# Antibody Fv mutants at the MepB interface

The surface covered by this antibody Fv on the MepB protein of Sphingobacterium comprised strands and their neighboring helices and loops, with aromatic and aliphatic patches lying among charged side chains. All structures and outcomes described here were computed, and none was measured.

Target sequence: MYFSKIKKHYLLMPVATHTNLIIRLIERLYLPVSQLQQLQFDKESSSYHAASFIAEDQNILFRKANITPKKIGQFVTLWKRNSSSGETQPFDTTDQVDRVIILVTDKDRYGVFIFSAEILRKMKIFTHENITGKRGFRVYAPWDNPENKRAMKTKEWQISYFEYLEPDRIESKSILLA

Starting design: VH: QVQLQESGPGLVKPSETLSLTCTVSGFSIRSYFLHWVRQAPGKGLEWLGVIRLAGGTEYNTPFTSRLTISVDTSKNQFSLKLSSVTAADTAVYYCARALFYTFDHWGQGTLVTVSS VL: EIVLTQSPDFQSVTPKEKVTITCRASQSIDVALHWYQQKPDQSPKLLIKHTSPLESGIPSRFSGSGSGTDFTLTINSLEAEDAATYYCQQRIRFPLTFGQGTKLEIK

Here is the predicted structure of the unmutated complex.
Amino acid sequence: MYFSKIKKHYLLMPVATHTNLIIRLIERLYLPVSQLQQLQFDKESSSYHAASFIAEDQNILFRKANITPKKIGQFVTLWKRNSSSGETQPFDTTDQVDRVIILVTDKDRYGVFIFSAEILRKMKIFTHENITGKRGFRVYAPWDNPENKRAMKTKEWQISYFEYLEPDRIESKSILLA
Amino acid sequence: QVQLQESGPGLVKPSETLSLTCTVSGFSIRSYFLHWVRQAPGKGLEWLGVIRLAGGTEYNTPFTSRLTISVDTSKNQFSLKLSSVTAADTAVYYCARALFYTFDHWGQGTLVTVSS
Amino acid sequence: EIVLTQSPDFQSVTPKEKVTITCRASQSIDVALHWYQQKPDQSPKLLIKHTSPLESGIPSRFSGSGSGTDFTLTINSLEAEDAATYYCQQRIRFPLTFGQGTKLEIK
């Protein structure tokens, strides 16, 4: 639902520094440059590494997580705007999102989570039928060491979807700091 | 069940091209990075290269001029070609899958001997 | 290229013993290190990913720890089926590299 409506209304956005970063990260993970389709950036989010694109017939969302004070791990927002009401809401299993890529950074450490729609449904992050999802959630990179049992269980399932990014293959530290 | 199986000739003459195919089942070949790793007799594991979801490749430095990894999604197969082989290329060759670079499933391995 | 050096190369062990295998990286790899077990005439099997989390189905007698350049794999009460060669692998930089292996044999 989300991707089918967006496909009709979006074009490639003009290039900016954050746009170049996201394109390079996506190309290294998924796509040769020639296969990049329908890359769109969310103009509402000014901190905004929020993007969506299609790769190999898969609908993909991109987000950047942020370190929060006083808590281990990072927080990522993952919401859409209702076109009728203008209110934010969680993504839904009917939105045809196949994967969500979440960039995480901490000083000189960085990587991505690539979550499937199925795991996000199972963990109640995507809305499914009568169970409302979440507009945001915490992620735990391999270097995060939460001590409470709930956070430890969350890290346990998330780690299978994590990949370190090579510092040498990312062309500047401004990509990581933006 | 996730399965990977290597196939190809077990004997290759020096200077010729070693060609192997890995046939996969139980998962979508388009959802994982696909790797080749080899092990010379009595030696350790050596990573050869990877093909990513959309076909991008990365090869270990000694092999960049001789190695080609390719994928055929319609057949659920990916392949290795190593040109100009010598006796030093004698090894057991494994295909492996990874979400990225953690090899969670391996093929059974196939021995390739390079001999006159 | 990041070199991983394992220690010891070989150890003869008795069931129920605690066994510790080390892996040292030539430069920091944070916690980006995996452990594999390879039994005789078999392909490698993933034990531990990202230093400490156990792969599904791996017995709790296995544990991993470390960060930066120094890592350990521990088997707290060795079983006879643990006779194998153990490899560490880093995945923070290309080329992906393995340690030279540590062979455990049962007395």

Numbering is sequential along each chain. Binder residues carry the prefix VH or VL, and unprefixed residues belong to the target.

In the starting model, CDR-H3 lay against I114 and Y161 to E163, while all three VL loops converged on Y164. CDR-H2 covered Y30 and L31, and CDR-H1 reached R99. Each mutant was made from, and compared with, the best design so far, termed the working design.

## 1. VH Y101R/VL D30I

With VH Y101R/VL D30I, the modelled complex seemed more loosely bound, and the starting design was retained. VH Y101 in CDR-H3 had rested against E163, and VL D30 in CDR-L1 had hydrogen-bonded to Y164. The mutant could not be placed reliably, so its contacts offered no explanation.

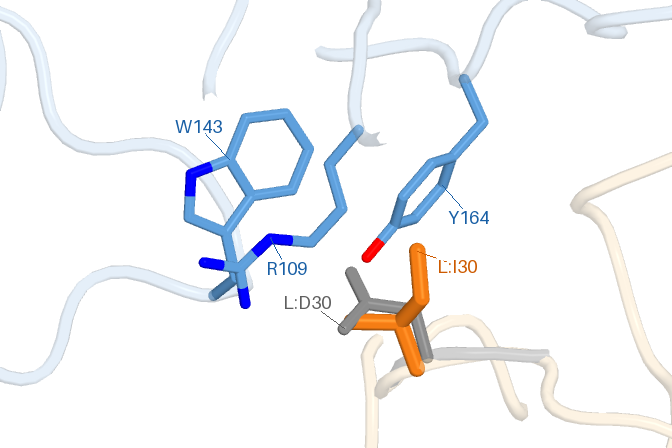
VL D30I overlaid on the earlier pose near R109, W143 and Y164, with the old side chain gray, the new one orange and target residues blue. Dashes in these pictures mark polar contacts in a single prediction; a bond that most other predictions lack is treated as absent in the text.

## 2. VL V31Y/P53Y

Relative to the working design, VL V31Y/P53Y greatly strengthened the predicted association and was carried forward. In CDR-L1, VL Y31 kept the valine's contact with P142 and exchanged Y164 for W143. In CDR-L2, where the proline had made no lasting contact, VL Y53 lay against K155 and I159 and hydrogen-bonded to K155.

The larger rings plausibly covered more nonpolar surface, although their contributions were not separated. The binder also shifted, forming salt bridges from VH R30 to E56 and VH R52 to E166.

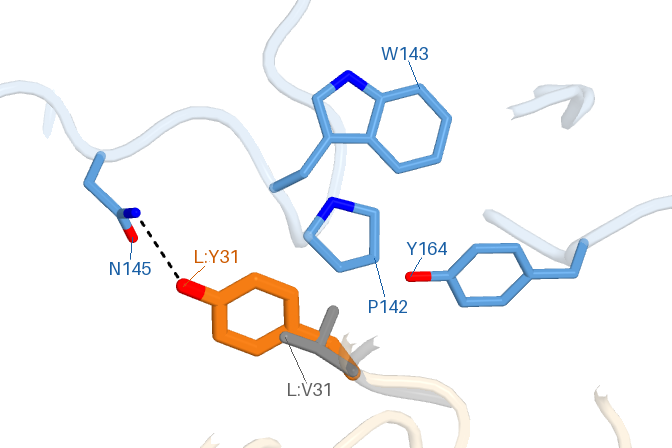
VL V31Y beside P142, W143, N145 and Y164.

## 3. VH Y101N/VL Y31K

Much weaker binding was computed for VH Y101N/VL Y31K, which was discarded. VH Y101 had by now settled against E166 and P167, and VL Y31 against P142 and W143. No dependable pose emerged, but replacing both rings with polar side chains may have sacrificed this packing.

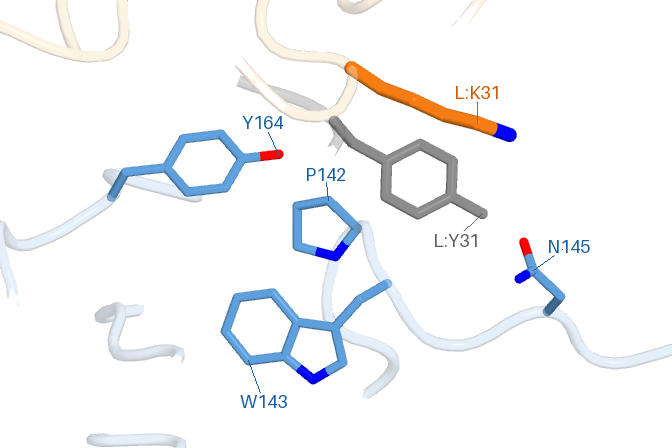
VL Y31K beside P142, W143, N145 and Y164.

## 4. VH E58T/VL R91Q

VH E58T/VL R91Q was expected to leave the complex about as stable and was not adopted. In CDR-L3, VL Q91 lost the arginine's salt bridge to E163 but still bonded to the Y164 backbone. In CDR-H2, VH T58 grazed R169, whereas the glutamate had lacked a steady partner. The bridge to E163 thus appeared dispensable.

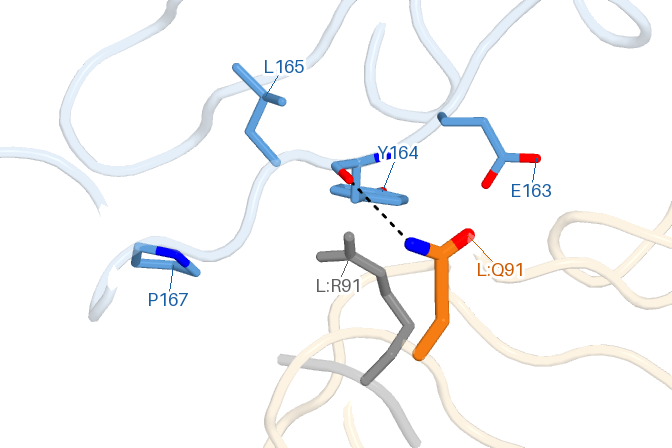
VL R91Q near E163, Y164, L165 and P167.

## 5. VL Y53L

As for VL Y53L, the binder ended up binding worse in the prediction, so the tyrosine stayed. Leucine preserved the contact with I159 but lost both the packing and the hydrogen bond at K155. Its shorter side chain, lacking a hydroxyl, presumably served this helix less well in this design.

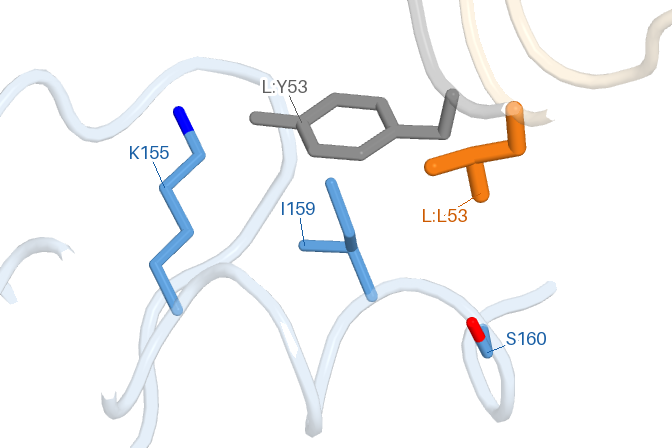
VL Y53L near K155, I159 and S160.

## 6. VL D30L/I92M

When VL D30L/I92M was introduced, predicted binding weakened sharply, and the pair was dropped. VL L30 lay against Y164 but could reproduce neither the aspartate's hydrogen bond to it nor its salt bridge to R109. In CDR-L3, VL M92 only brushed Y164 and E166, whereas the isoleucine had shared a backbone hydrogen bond with D168. The pose also moved, and neither mutation could be singled out.

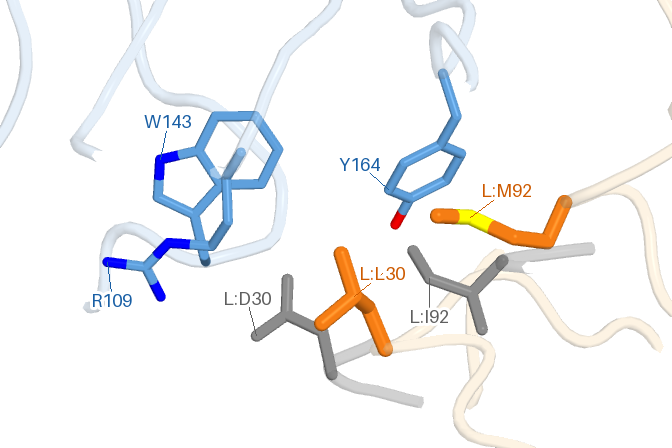
VL D30L/I92M with R109, W143 and Y164.

## 7. VL D30S/F94I

With VL D30S/F94I, the modelled complex seemed far more loosely bound, and the working design stood. VL S30 held on to neither R109 nor Y164. In CDR-L3, VL I94 traded the phenylalanine's packing against P167 for a backbone hydrogen bond to E166. The binder shifted and VH R52 and VH Y101 lost bonds to E166, possibly adding to the cost.

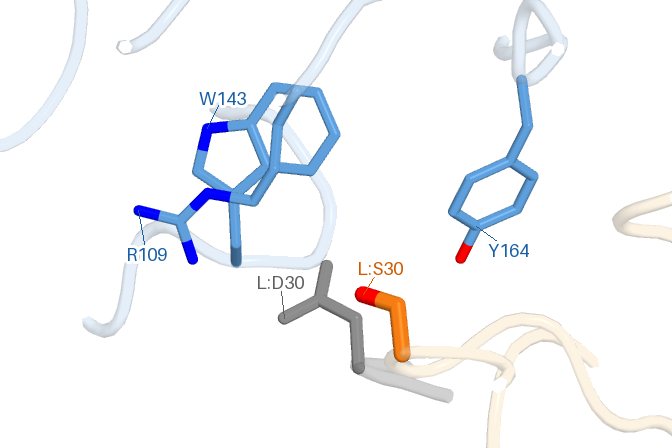
VL D30S with R109, W143 and Y164.

## 8. VL D30M/F94T

Relative to the working design, VL D30M/F94T did not appreciably alter the predicted association and was not kept. In a shifted pose, VL M30 gave up the R109 salt bridge but lay against W143 and Y164, while VL T94 left P167 and skimmed R169. Flexible methionine may have offset the lost polar bonds by packing against both rings.

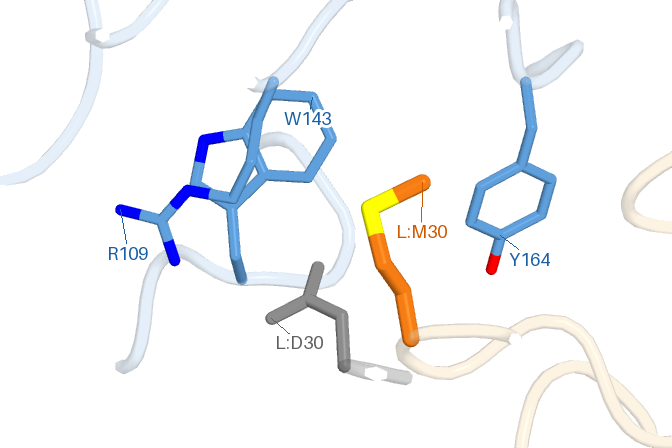
VL D30M with R109, W143 and Y164.

## 9. VH Y101G/VL Y31D

Far weaker binding was computed for VH Y101G/VL Y31D, which was set aside. Glycine removed the side chain that had met E166 and P167, and aspartate put a charge where a ring had covered P142 and W143. Lost packing was a plausible cause, but the mutant's pose was too uncertain to confirm it.

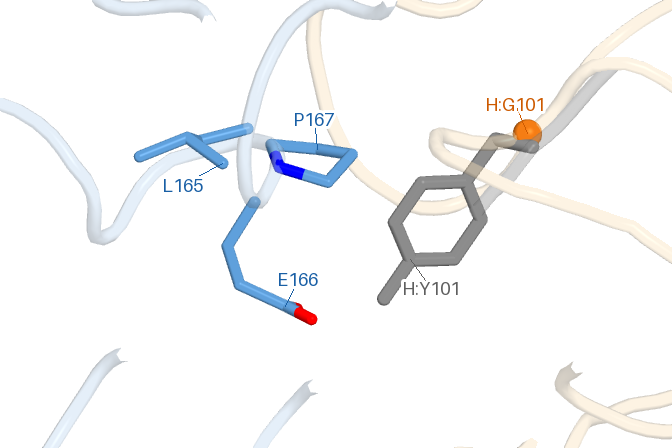
VH Y101G overlaid on the earlier pose near L165, E166 and P167.

## 10. VH F100P

VH F100P was expected to strengthen the complex and entered the working design. At this CDR-H3 position, phenylalanine had touched L29 and E163, whereas proline met I114 and E163. The binder repositioned, losing bonds to E166 but gaining hydrogen bonds from VH R30 to the E56 backbone and from VH S31 to R99. A less bulky residue may have let VH settle more favorably.

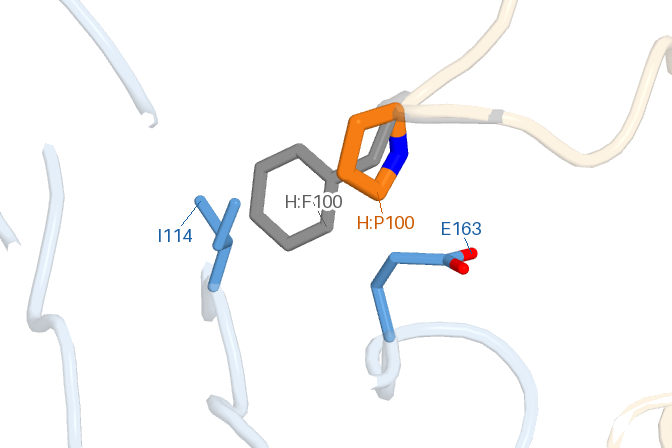
VH F100P near I114 and E163, with the old binder overlaid on the new pose.

## 11. VL H50R/R93K

As for VL H50R/R93K, the binder was predicted to bind much worse, and neither mutation was retained. VL H50 in CDR-L2 had nestled among P142, I159, F162 and Y164, bonding to the F162 backbone, while VL R93 in CDR-L3 had paired with D168. Arginine may have fitted the histidine's largely nonpolar niche poorly, but no reliable pose was available to test this.

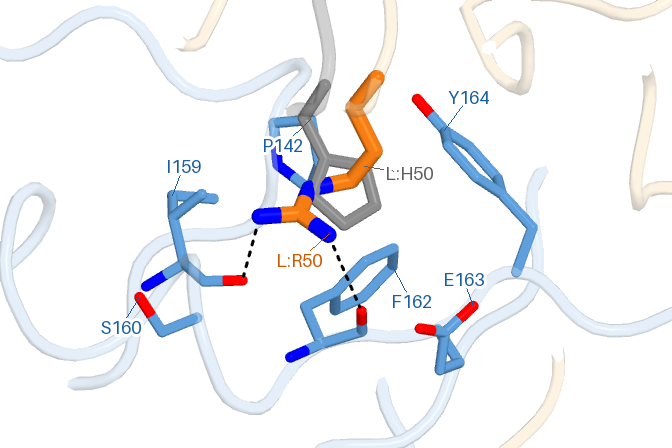
VL H50R amid P142, I159, F162 and Y164.

## 12. VL H50L

When VL H50L was introduced, computed binding weakened, so the histidine remained. Leucine touched the same target residues but could not hydrogen-bond to the F162 backbone, and VH S31 also lost a bond to R99. This suggested that the niche rewarded a polar group as well as nonpolar packing.

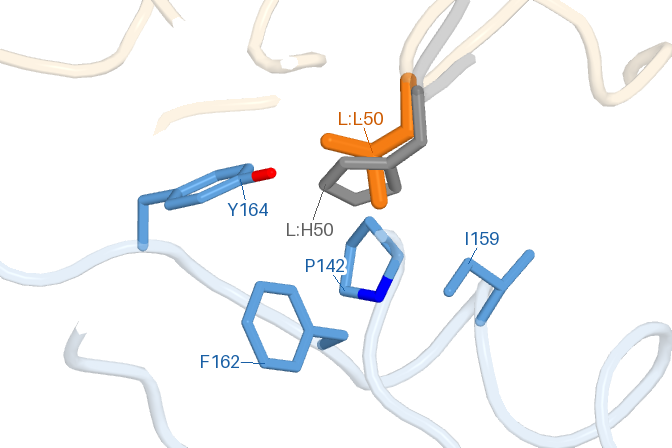
VL H50L amid P142, I159, F162 and Y164.

## 13. VH P100I/VL R91G

With VH P100I/VL R91G, the modelled complex seemed more tightly bound, and both mutations were carried forward. VH I100 contacted L29 and E163 and made a backbone hydrogen bond to E163, as did VH Y101. VL G91 surrendered the arginine's bonds to E163 and Y164 but also removed a positive charge close to R28.

Relief of that repulsion may have helped, as may restoring the backbone NH that proline lacks. Neither mutation was tested alone.

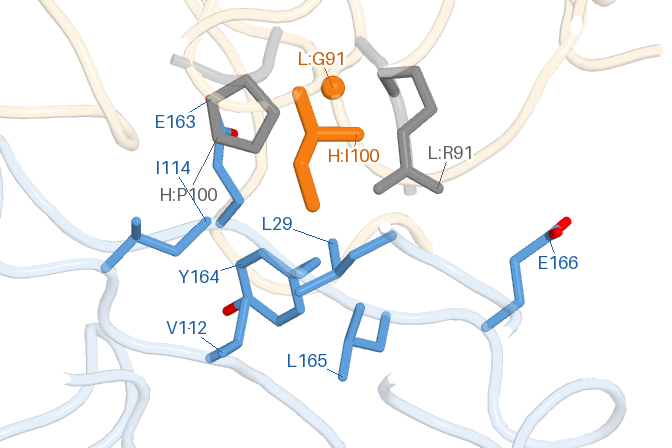
VH P100I/VL R91G with L29, I114, E163 and Y164.

## 14. VH S31D

Relative to the working design, VH S31D left the predicted association essentially unaltered and was not adopted. In CDR-H1, aspartate kept the backbone hydrogen bond to R99 and added a salt bridge, but lost the serine's bond to Q58. That loss and the cost of desolvating charges may have cancelled the gain.

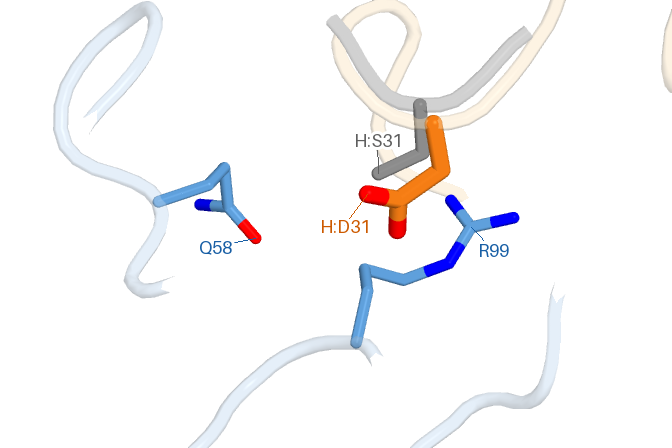
VH S31D beside Q58 and R99.

## 15. VH S31N/VL Y53A

Roughly unaltered binding was computed for VH S31N/VL Y53A, and the working design stood. VH N31 exchanged the Q58 bond for packing and further hydrogen bonding at R99. VL A53 lost the tyrosine's contacts with K155 and E156 and scarcely reached I159. Gains in VH may have balanced this loss, or the tyrosine may have mattered less in this background.

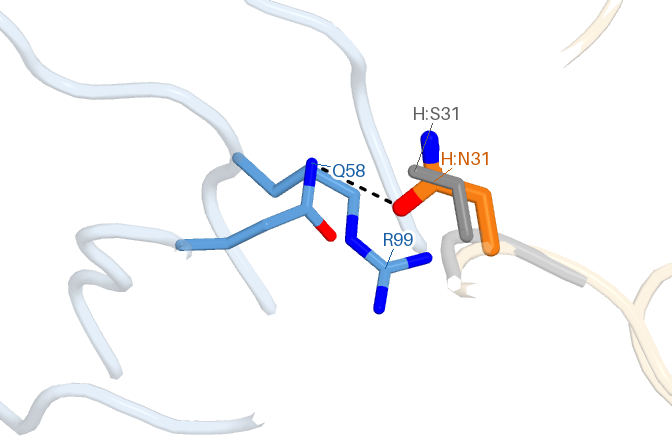
VH S31N beside Q58 and R99.

## 16. VH R30F

VH R30F was expected to leave the strength of the complex about unchanged and was not kept. The CDR-H1 arginine had bonded to the E56 backbone and formed a salt bridge with D57, whereas phenylalanine rested against E56 and Q58. Packing apparently substituted for polar bonds here.

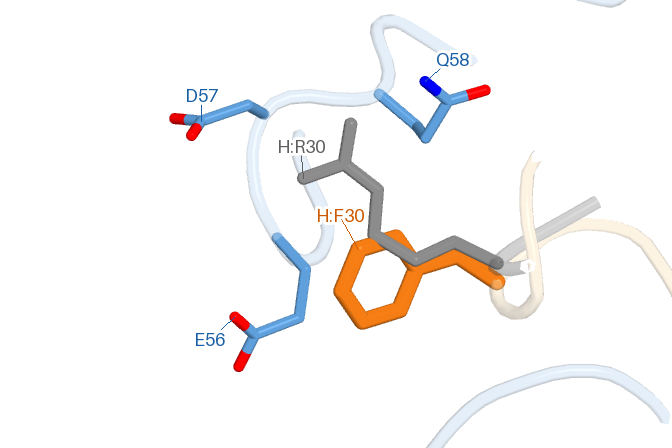
VH R30F beside E56, D57 and Q58.

## 17. VH G56F/Y101H

As for VH G56F/Y101H, the binder was predicted to bind about as well as before, and the pair was not adopted. In CDR-H2, VH F56 reached R28 from a previously unengaged position. VH H101 lost the tyrosine's hydrogen bond to R28, kept its backbone bond to E163 and added one to the Y164 backbone. Another polar ring thus seemed acceptable, at least alongside VH F56.

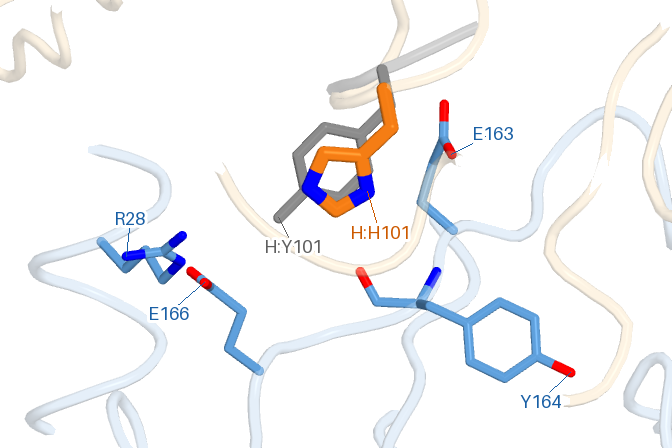
VH Y101H near R28, E163, Y164 and E166.

## Final design and interface preferences

Mutant 13 was the best overall, with predicted binding far better than that of the start. It differed from the starting design by VH F100I and VL V31Y/P53Y/R91G, and its interface was modelled with confidence.

Final design: VH: QVQLQESGPGLVKPSETLSLTCTVSGFSIRSYFLHWVRQAPGKGLEWLGVIRLAGGTEYNTPFTSRLTISVDTSKNQFSLKLSSVTAADTAVYYCARALIYTFDHWGQGTLVTVSS VL: EIVLTQSPDFQSVTPKEKVTITCRASQSIDYALHWYQQKPDQSPKLLIKHTSYLESGIPSRFSGSGSGTDFTLTINSLEAEDAATYYCQQGIRFPLTFGQGTKLEIK

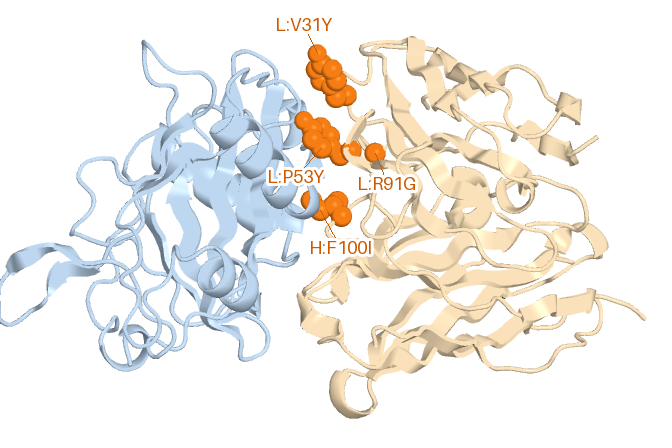
The whole final complex, with the target pale blue, the binder pale orange and side chains that differ from the start as orange spheres.

The predictions favored a binder centered on E163 and Y164. CDR-H3 held E163 through packing and backbone hydrogen bonds, with VH L99 covering I114 and Y161 and the aliphatic VH I100 reaching L29. That isoleucine was favored together with glycine at VL 91, which left no positive charge there to face R28. At VH 101, the tolerated residues were polar rings, tyrosine or histidine.

In VL, the predictions favored tyrosine at 31 against P142 and W143, and histidine at 50 for both packing and a bond to the F162 backbone. Tyrosine at VL 53 outperformed leucine along K155 and I159, although alanine was tolerated in one pairing. VL 30 suited an aspartate bonded to R109 and Y164 or, alongside VL T94, a methionine spanning W143 and Y164. VH 30 and VH 31 accepted other chemistry without benefit.

The predictions argued against leucine at VL 50 or VL 53. They also disfavored mutants carrying arginine, asparagine or glycine at VH 101, a charge at VL 31, arginine at VL 50, or isoleucine, leucine or serine at VL 30, although each of these was seen only together with a second mutation.